# A nanobody against high mobility group protein B1

The target is high mobility group protein B1: MGKGDRKKPRGKMSSYAFFVQTCREEHKKRHPDASVNFSEFSKKCSERWKTMSAKEKGKFEDMAKADKARYEREMKTYIPPKGETKKKFKDPNAPKRPPSAFFLFCSEYRPKIKGEHPGLSIGDVAKKLGEMWNNTAADDKQPYERKAAKLKGKYEKDTAAYRL

The starting nanobody, numbered sequentially along its chain: QVQLQESGGGLVQPGGSLRLSCAASGDTSRIEIMGWYRQSPGKQRELVATIMISGTTDHVYSVKGRFTISRENAKNAWYLQMNSLKPEDTGVYYCHAFRLYRPSSWGQGTQVTVSS

Predicted structure:
Amino acid sequence: MGKGDRKKPRGKMSSYAFFVQTCREEHKKRHPDASVNFSEFSKKCSERWKTMSAKEKGKFEDMAKADKARYEREMKTYIPPKGETKKKFKDPNAPKRPPSAFFLFCSEYRPKIKGEHPGLSIGDVAKKLGEMWNNTAADDKQPYERKAAKLKGKYEKDTAAYRL
Amino acid sequence: QVQLQESGGGLVQPGGSLRLSCAASGDTSRIEIMGWYRQSPGKQRELVATIMISGTTDHVYSVKGRFTISRENAKNAWYLQMNSLKPEDTGVYYCHAFRLYRPSSWGQGTQVTVSS
């Protein structure tokens, strides 16, 4: 009982995604108790895909084409009145991506430049901020780089907790 | 502290030219944007042109093609070449230095009068 009824259709799968799924199933048959090293497994899949003939790849391309048609049909009848409670990618409580050092620099200096140069467009202000950053010495960039690294560390910690 | 001194103003006929100079002395470190502003009688000071430490220039629309800002790094100076002057260009011209992590600095101004 894994068939959808009125729920959001599963996303489309590419030809490579179908190939990887096949590789995963074959690996499980050969090594039913082995844990998966995702980096090594991914490398093997990529190498095998590169050496496959156009005819062999065509099988997976046909699967992707059929799945695209399936997705389009299901999306025509999908009405999103309420979501699943199991997995949501648009949770407003999910941790937000941290700002870059350049973004933090811009947040500080954009008001100052706009205030002292009121005749400049939004685009001109952005160009000046970019050039200032590119010409800023490494020592002067460090406060922003340290703050960005701290916020990134917090984001990684919050994301790990969120996924539990 | 940085000190800024303008020179090169004066009286000129419409269509004439002037070259303004701004010399910087004292602590000239961290100047990121150098610029010229002007204040016409009865109006607020307005931006005319800027030059980044990188050399990139910007000019306001009303002076494009007529005014050119430039910089001479060896002398800690920047210039405003003003060609095809018009009566509406009349005013006091100030140089300005925007400094990273420090207050900006202003010159005392030089008078430009364009009169037929």
């Amino acid at each position: 009982m894994g068939k959808g009824d009125r729920k959001k259709p599963r996303g489309k799968m590419s030809s490579y995604a179908f190939f990887v799924q096949t590789c995963r199933e074959e690996h499980k048959k050969r090594h039913p108790d082995a844990s998966v090293n995702f980096s090594e497994f991914s490398k093997k899949c990529s190498e095998r895909w590169k050496t496959m003939s156009a005819k062999e790849k065509g099988k997976f391309e046909d699967m992707a084409k059929a799945d695209k048609a399936r997705y389009e049909r299901e999306m025509k009848t999908y009405i999103p009145p309420k979501g699943e409670t199991k997995k949501k990618f648009k949770d407003p409580n999910a941790p937000k991506r941290p700002p870059s050092a350049f973004f933090l620099f811009c947040s500080e200096y954009r008001p100052k430049i706009k205030g002292e140069h009121p005749g400049l467009s939004i685009g001109d202000v952005a160009k000046k901020l970019g050039e200032m950053w590119n010409n800023t010495a490494a020592d002067d960039k460090q406060p922003y780089e340290r703050k960005a690294a701290k916020l990134k560390g917090k984001y990684e910690k919050d994301t790990a907790a969120y996924r539990l | 502290q940085v000190q800024l001194q303008e020179s090169g103003g004066g009286l000129v006929q419409p269509g004439g030219s002037l070259r303004l100079s701004c010399a910087a002395s004292g602590d000239t470190s961290r100047i990121e944007i150098m610029g010229w502003y002007r204040q016409s009688p009865g109006k607020q000071r307005e931006l005319v042109a800027t030059i980044m430490i990188s050399g990139t220039t910007d000019h306001v629309y009303s002076v494009k093609g007529r005014f050119t800002i430039s910089r001479e790094n060896a002398k800690n100076a920047w210039y405003l070449q003003m060609n095809s002057l018009k009566p509406e260009d009349t005013g006091v011209y100030y140089c300005h230095a925007f400094r990273l992590y420090r207050p900006s600095s202003w010159g005392q101004g030089t008078q430009v009068t364009v009169s037929s």

All structures and binding outcomes described here are computational predictions, and none comes from an assay.

## CDR3 and its surroundings

Mutating the binder's His96 to Pro and Tyr101 to Arg is predicted to loosen its hold relative to the starting design, the first incumbent. In CDR3, His96 hydrogen-bonds to target Glu116, while Tyr101 packs against and hydrogen-bonds to target Tyr109 and Asp140. The mutant has no reliable pose, and either change could be responsible.

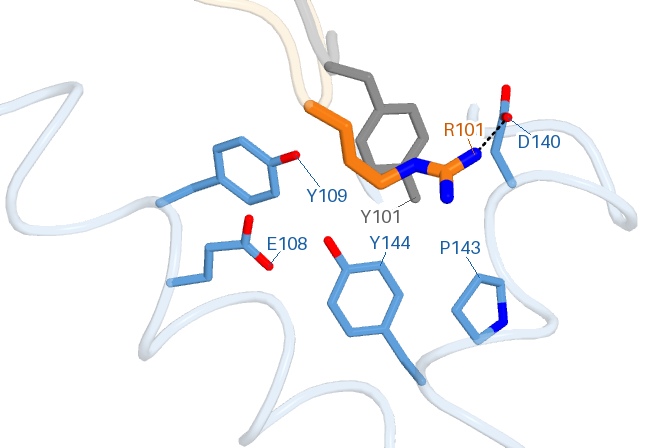
Tyr101 to Arg near target Tyr109, Asp140 and Tyr144, with the old side chain gray, the new one orange and target residues blue. Only one of the repeated predictions is pictured each time, with dashes for its possible hydrogen bonds; the text follows the consensus of the predictions, so the two can differ.

Phe98 to Ile, also in CDR3, is likely detrimental to binding relative to the incumbent. The phenyl ring rests on target Lys112, Ile113 and Glu116. A smaller, branched side chain may cover that surface poorly, although the mutant's placement is too uncertain to show this.

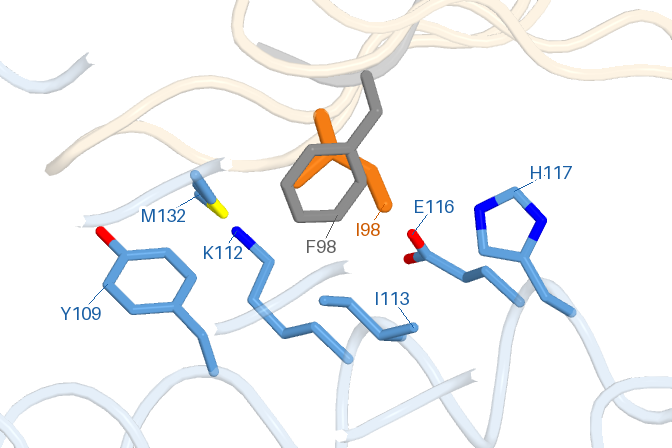
Phe98 to Ile among target Lys112, Ile113 and Glu116.

Against the incumbent, the Tyr101 to Phe mutant roughly ties on predicted affinity. It keeps the ring but gives up the hydroxyl, the probable partner of the target's Asp140 backbone. With no dependable pose, the tie says little about that bond, and the incumbent stays.

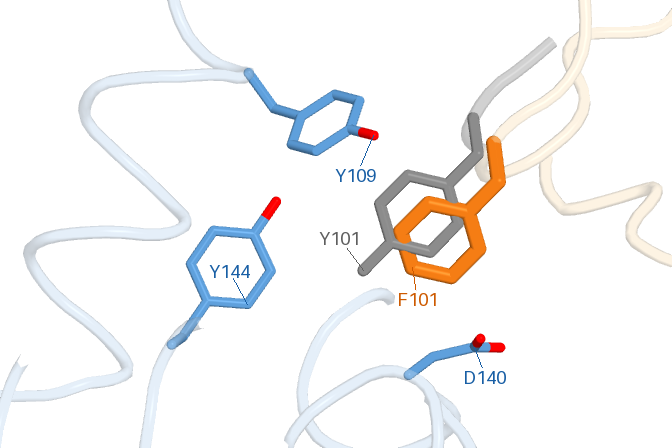
Tyr101 to Phe, laid onto the earlier design's pose, with target Tyr109, Asp140 and Tyr144.

For this binder, Leu100 to Val is predicted to be about neutral. This CDR3 leucine leans on target Tyr109, and valine is shorter but still hydrophobic. Its contacts cannot be assigned with confidence, and the mutation is not kept.

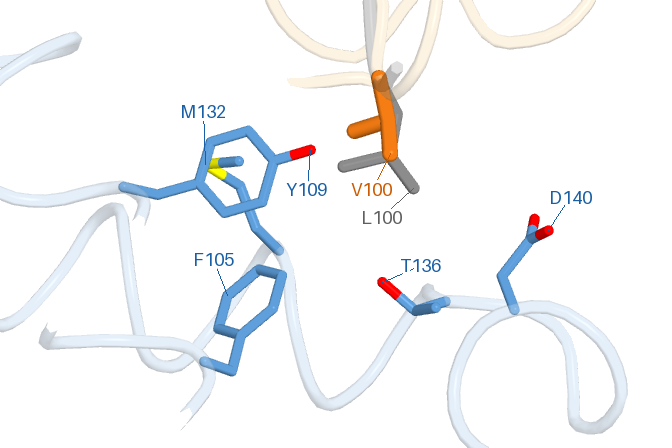
Leu100 to Val, overlaid on the earlier design's pose, near target Phe105 and Tyr109.

Ile53 to Ala with Leu100 to Ile tightens the modelled hold compared with the incumbent. In CDR2, Ala53 only grazes target Asn135, where isoleucine had packed. Ile100 keeps target Tyr109 and adds Phe105 and Asp140, while the binder's Glu32 and Ile33 settle against target Met132. A better hydrophobic fit is plausible, though neither mutation can be credited alone. Both enter the new incumbent.

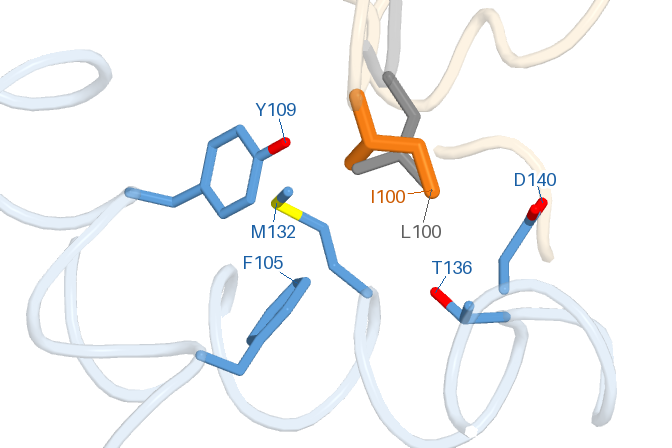
Leu100 to Ile beside target Phe105, Tyr109 and Asp140.

On this background, Tyr101 to Phe is likely to be strongly detrimental to binding. The incumbent's tyrosine packs on target Asp140 and Tyr144 and hydrogen-bonds to Tyr109 and the Asp140 backbone. The mutant cannot be placed reliably. Given the earlier tie, the hydroxyl's value seems to depend on the surrounding residues.

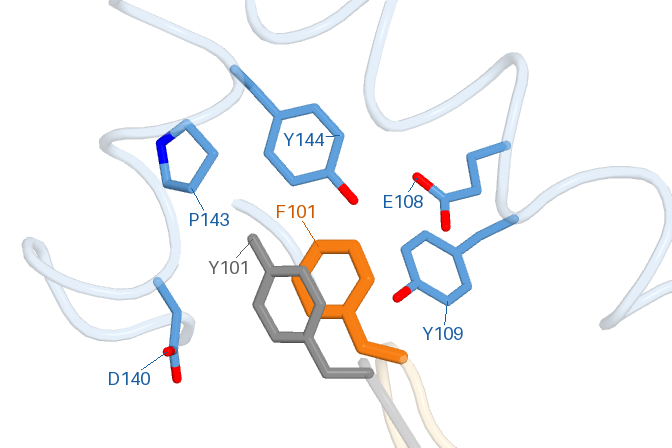
Tyr101 to Phe, superposed on the earlier design's pose, near target Tyr109, Asp140 and Tyr144.

Against the incumbent, the mutant combining Phe98 to Leu and Tyr101 to Phe loses on predicted affinity. Phe98 now spans target Tyr109, Lys112, Ile113, Glu116, His117 and Met132, whereas leucine reaches only Lys112 and Ile113. Phe101 retains its packing but lacks the bond to the target's Asp140 backbone. These contacts do not explain why the pair costs less than Phe101 alone.

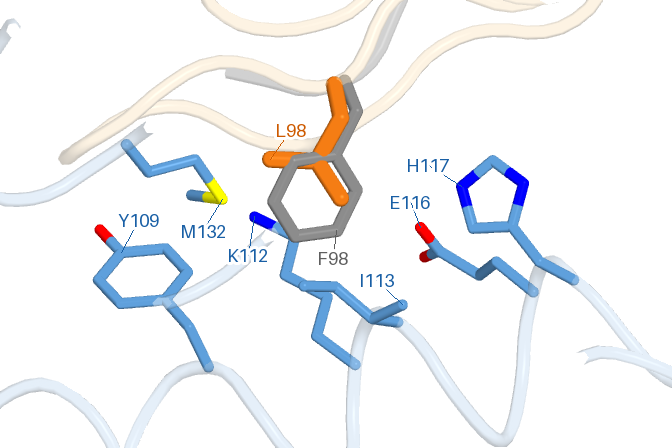
Phe98 to Leu among target Tyr109, Lys112, Ile113 and Met132.

Phe98 to Leu with Ser104 to Asp is predicted to hinder binding severely. Besides removing the broad ring, the pair replaces a CDR3 serine that hydrogen-bonds to target Glu116 with a carboxylate that could repel it. No trustworthy pose emerges to confirm either effect.

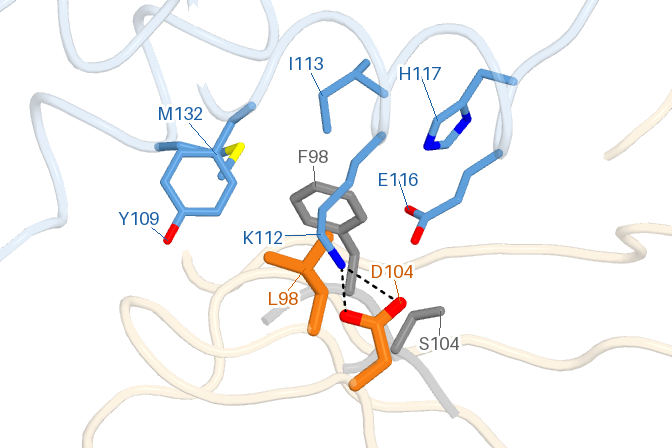
Phe98 to Leu and Ser104 to Asp near target Lys112, Ile113 and Glu116.

## CDR1 and CDR2

Glu32 to Lys makes the predicted hold far tighter than the incumbent's. The CDR1 glutamate packs on target Met132. Lysine keeps that contact, extends to Thr136 and hydrogen-bonds to the Asn135 backbone. Its long chain and terminal amine appear to suit this site, since backbone carbonyls accept bonds that a carboxylate cannot donate. Although a few contacts lapse elsewhere, including that of framework Tyr37 with target His117, this mutant becomes the incumbent.

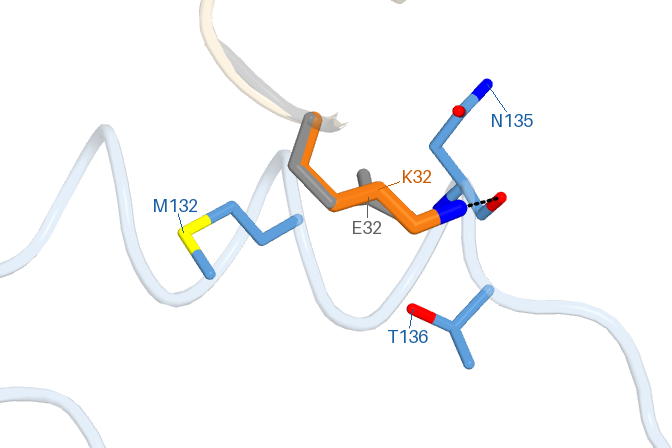
Glu32 to Lys alongside target Met132, Asn135 and Thr136.

Met34 to Leu with Thr56 to Arg is likely beneficial for binding relative to the incumbent. Position 34 in CDR1 makes no lasting target contact with either residue. In CDR2, threonine's hydrogen bond to target Glu131 gives way to an arginine salt bridge, with packing on Lys127 and Glu131, despite the like charge of nearby Lys128. Arginine offers the more visible explanation, but Leu34 could act indirectly. Both are carried forward.

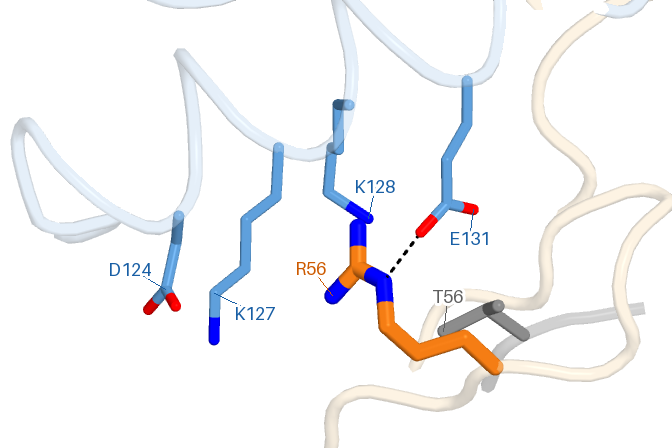
Thr56 to Arg near target Lys127, Lys128 and Glu131.

## Positions 56, 98 and 100

Against the incumbent, the mutant with Arg56 to Lys and Phe98 to Val loses heavily on computed affinity. Lysine preserves the salt bridge to target Glu131 but no longer packs on Lys127. Valine touches only target Ile113, a fraction of the ring's footprint. The lost packing plausibly outweighs new backbone bonds from the binder's Arg99 and Arg102 to target Lys112.

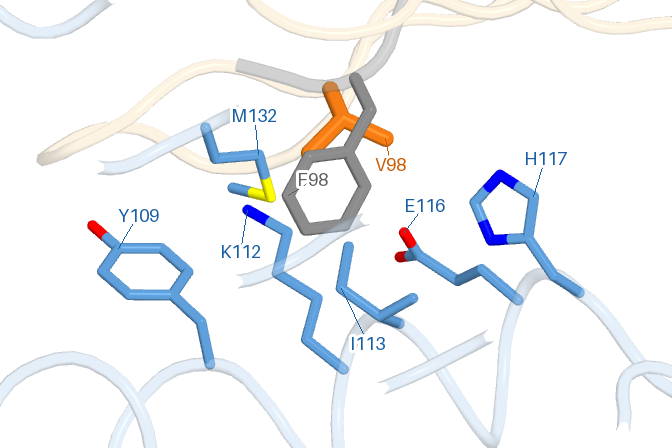
Phe98 to Val among target Tyr109, Ile113 and Met132.

For this binder, Phe98 to Tyr with Ile100 to Thr is expected to hinder binding greatly. Each mutation brings a hydroxyl to largely nonpolar contacts, around target Ile113 and Met132 for the first and Phe105 and Tyr109 for the second. Burying an unpaired hydroxyl is generally costly, but the mutant's uncertain pose leaves this a conjecture.

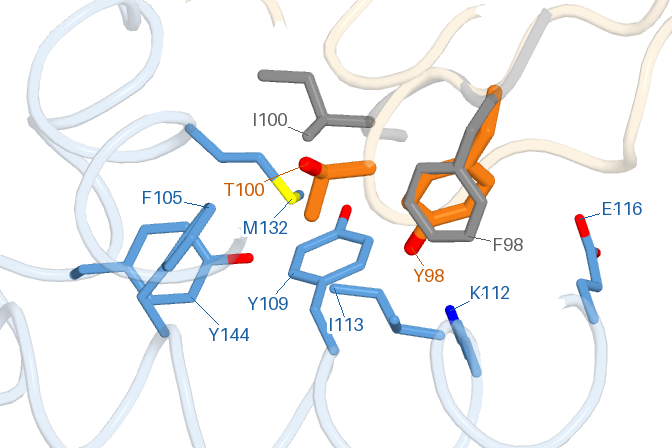
Phe98 to Tyr and Ile100 to Thr, laid onto the earlier design's pose, with target Phe105, Tyr109, Ile113 and Met132.

## CDR2 at the charged helix

Met52 to Leu with Ser54 to Asn leaves the modelled hold looser than the incumbent's. Leucine packs on target Lys128 and Glu131 as methionine does, and asparagine adds packing and a backbone bond to serine's hydrogen bond with Glu131. However, the binder's Arg56 trades its salt bridge with target Glu131 for one with Asp124, close to Lys127. The local gains may come at that neighbor's expense.

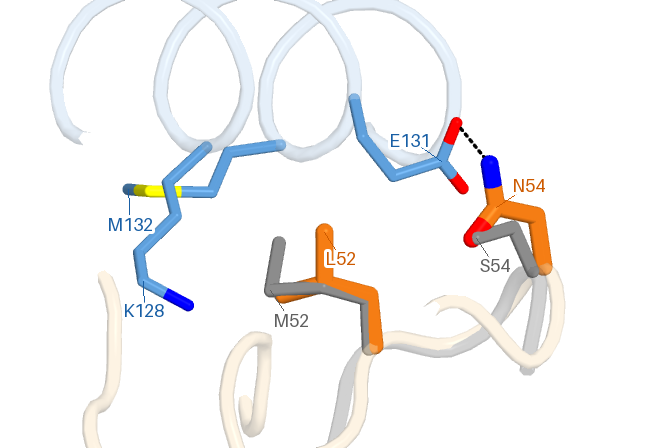
Met52 to Leu and Ser54 to Asn beside target Lys128 and Glu131.

Met52 to Ile with Asp58 to Asn is likely very detrimental to binding relative to the incumbent. Asp58 forms a salt bridge with target Lys128 while sitting near the like-charged Asp124, so neutralizing it would remove both an attraction and a repulsion. Isoleucine is also less pliable than the methionine lying on target Lys128 and Glu131. Without a credible pose, the cause remains open.

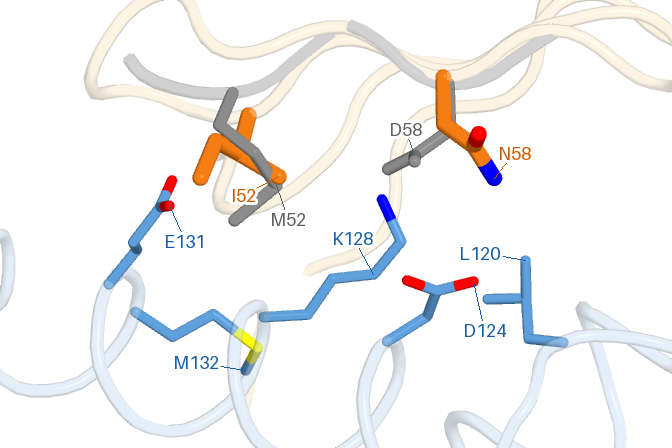
Met52 to Ile and Asp58 to Asn, overlaid on the earlier design's pose, near target Asp124, Lys128 and Glu131.

## Side chains across the three loops

Against the incumbent, the mutant carrying Phe98 to Asn and Tyr101 to Phe loses on predicted affinity. Asparagine exchanges the ring's broad packing for a hydrogen bond to target Glu116, and Phe101 again lacks the bond to the target's Asp140 backbone. The binder's Lys32, Ile33 and Arg56 also shed some packing. New polar contacts, including backbone bonds to target Lys112, apparently do not compensate.

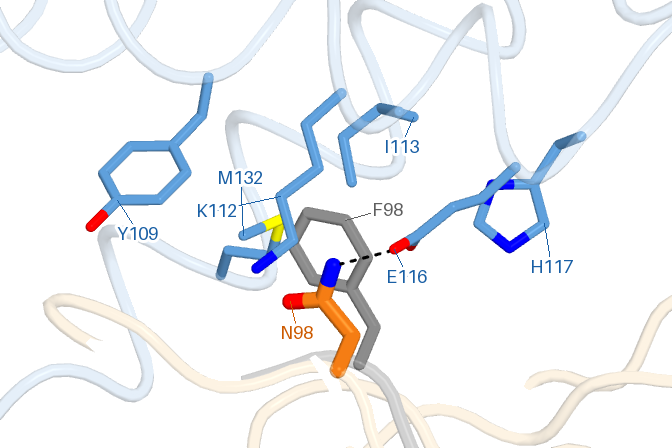
Phe98 to Asn near target Lys112, Ile113 and Glu116.

Ile33 to Glu with Ile100 to Glu is predicted to hinder binding markedly. Ile33 in CDR1 packs on target Ile113, Lys128 and Met132, and Ile100 on target Phe105, Tyr109 and Asp140. Carboxylates would be costly to bury here, and Glu100 might be repelled by that aspartate. This reading rests on chemistry, as the mutant has no well-defined pose.

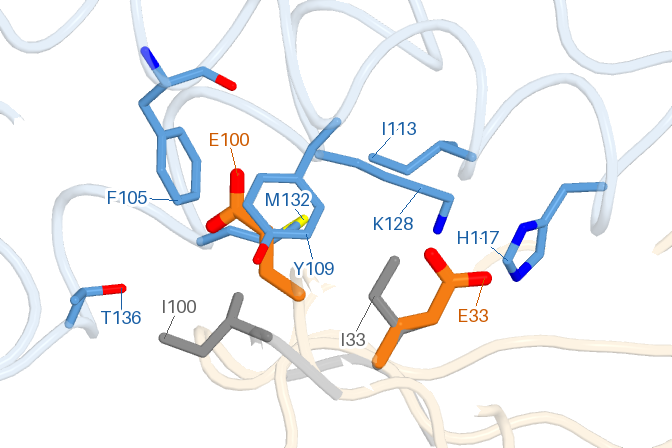
Ile100 to Glu and Ile33 to Glu, superposed on the earlier design's pose, with target Phe105, Tyr109, Ile113 and Met132.

Thr50 to Val leaves the predicted hold far looser than the incumbent's. This CDR2 threonine hydrogen-bonds to target Lys128, whereas valine merely brushes His117 and Lys128. The binder's Lys32 also loses its packing on target Thr136. Because valine nearly matches threonine in shape, the missing hydroxyl is the probable cause.

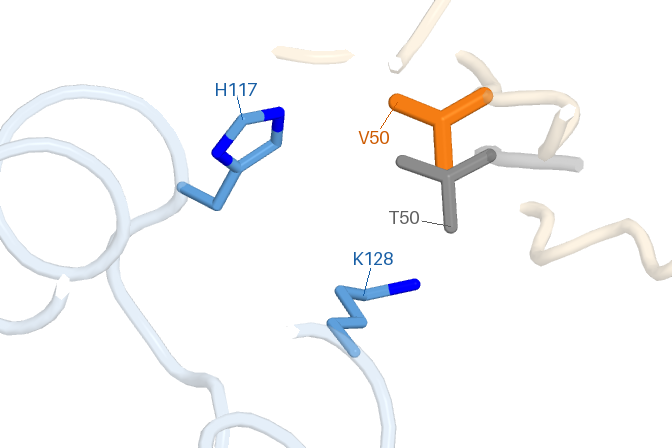
Thr50 to Val between target His117 and Lys128.

Tyr101 to Thr is likely detrimental to binding relative to the incumbent. The binder's backbone still bonds to target Tyr109, but the packing on Asp140 and Tyr144 and the bond to the Asp140 backbone disappear. Threonine seems too short to reach them, despite having a hydroxyl.

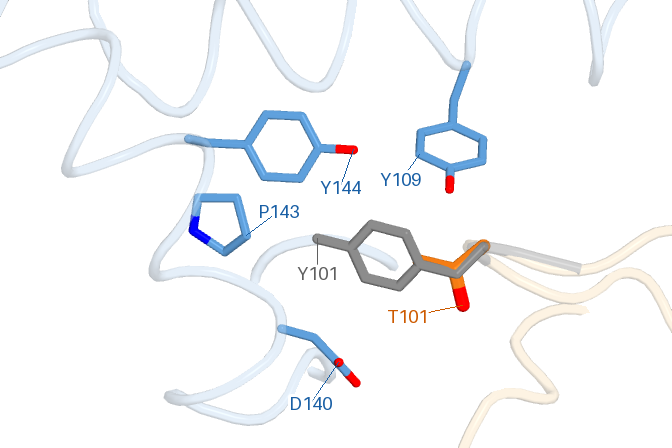
Tyr101 to Thr near target Tyr109, Asp140 and Tyr144.

## The complete interface

The best design overall carries Glu32 to Lys, Met34 to Leu, Ile53 to Ala, Thr56 to Arg and Leu100 to Ile. It is predicted to bind far better than the starting nanobody, with a confidently modelled interface.

Its sequence is: QVQLQESGGGLVQPGGSLRLSCAASGDTSRIKILGWYRQSPGKQRELVATIMASGRTDHVYSVKGRFTISRENAKNAWYLQMNSLKPEDTGVYYCHAFRIYRPSSWGQGTQVTVSS

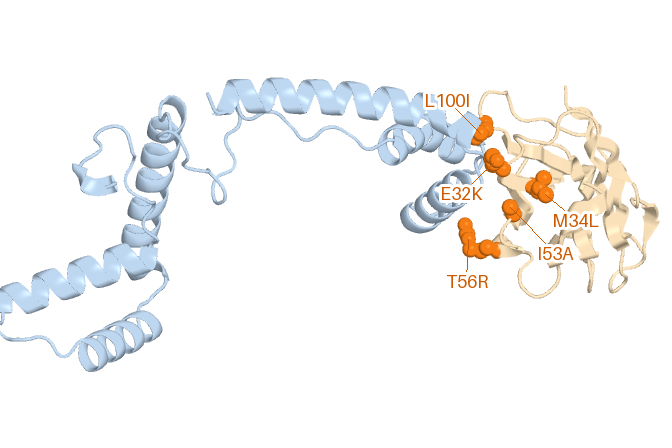
The whole final complex, with the target pale blue, the binder pale orange and side chains that differ from the start shown as orange spheres.

The predictions favor a hydrophobic center on the binder. Phe98 spreads over the target surface around Tyr109, Ile113 and Met132, flanked by Ile33 and Ile100. Every mutant that replaces Phe98 fares worse, though only isoleucine is tested alone. Position 101 is best served by tyrosine, whose ring and hydroxyl reach target Tyr144 and Asp140.

Around this center, the predictions favor specific polar partners. Lysine at binder position 32, meeting target Asn135 and Thr136, gives the clearest single gain, and the hydroxyl of Thr50, bonded to target Lys128, appears just as important to keep. Evidence from paired mutations supports Arg56 and Ser54 facing target Glu131, Met52 and Asp58 facing Lys128, and His96 and Ser104 facing Glu116.

The changes to avoid, on these predictions, are shrinking the aromatic side chains, placing polar or acidic groups in the hydrophobic center, adding an acid beside target Glu116, and stripping the hydroxyl from binder position 50 or 101.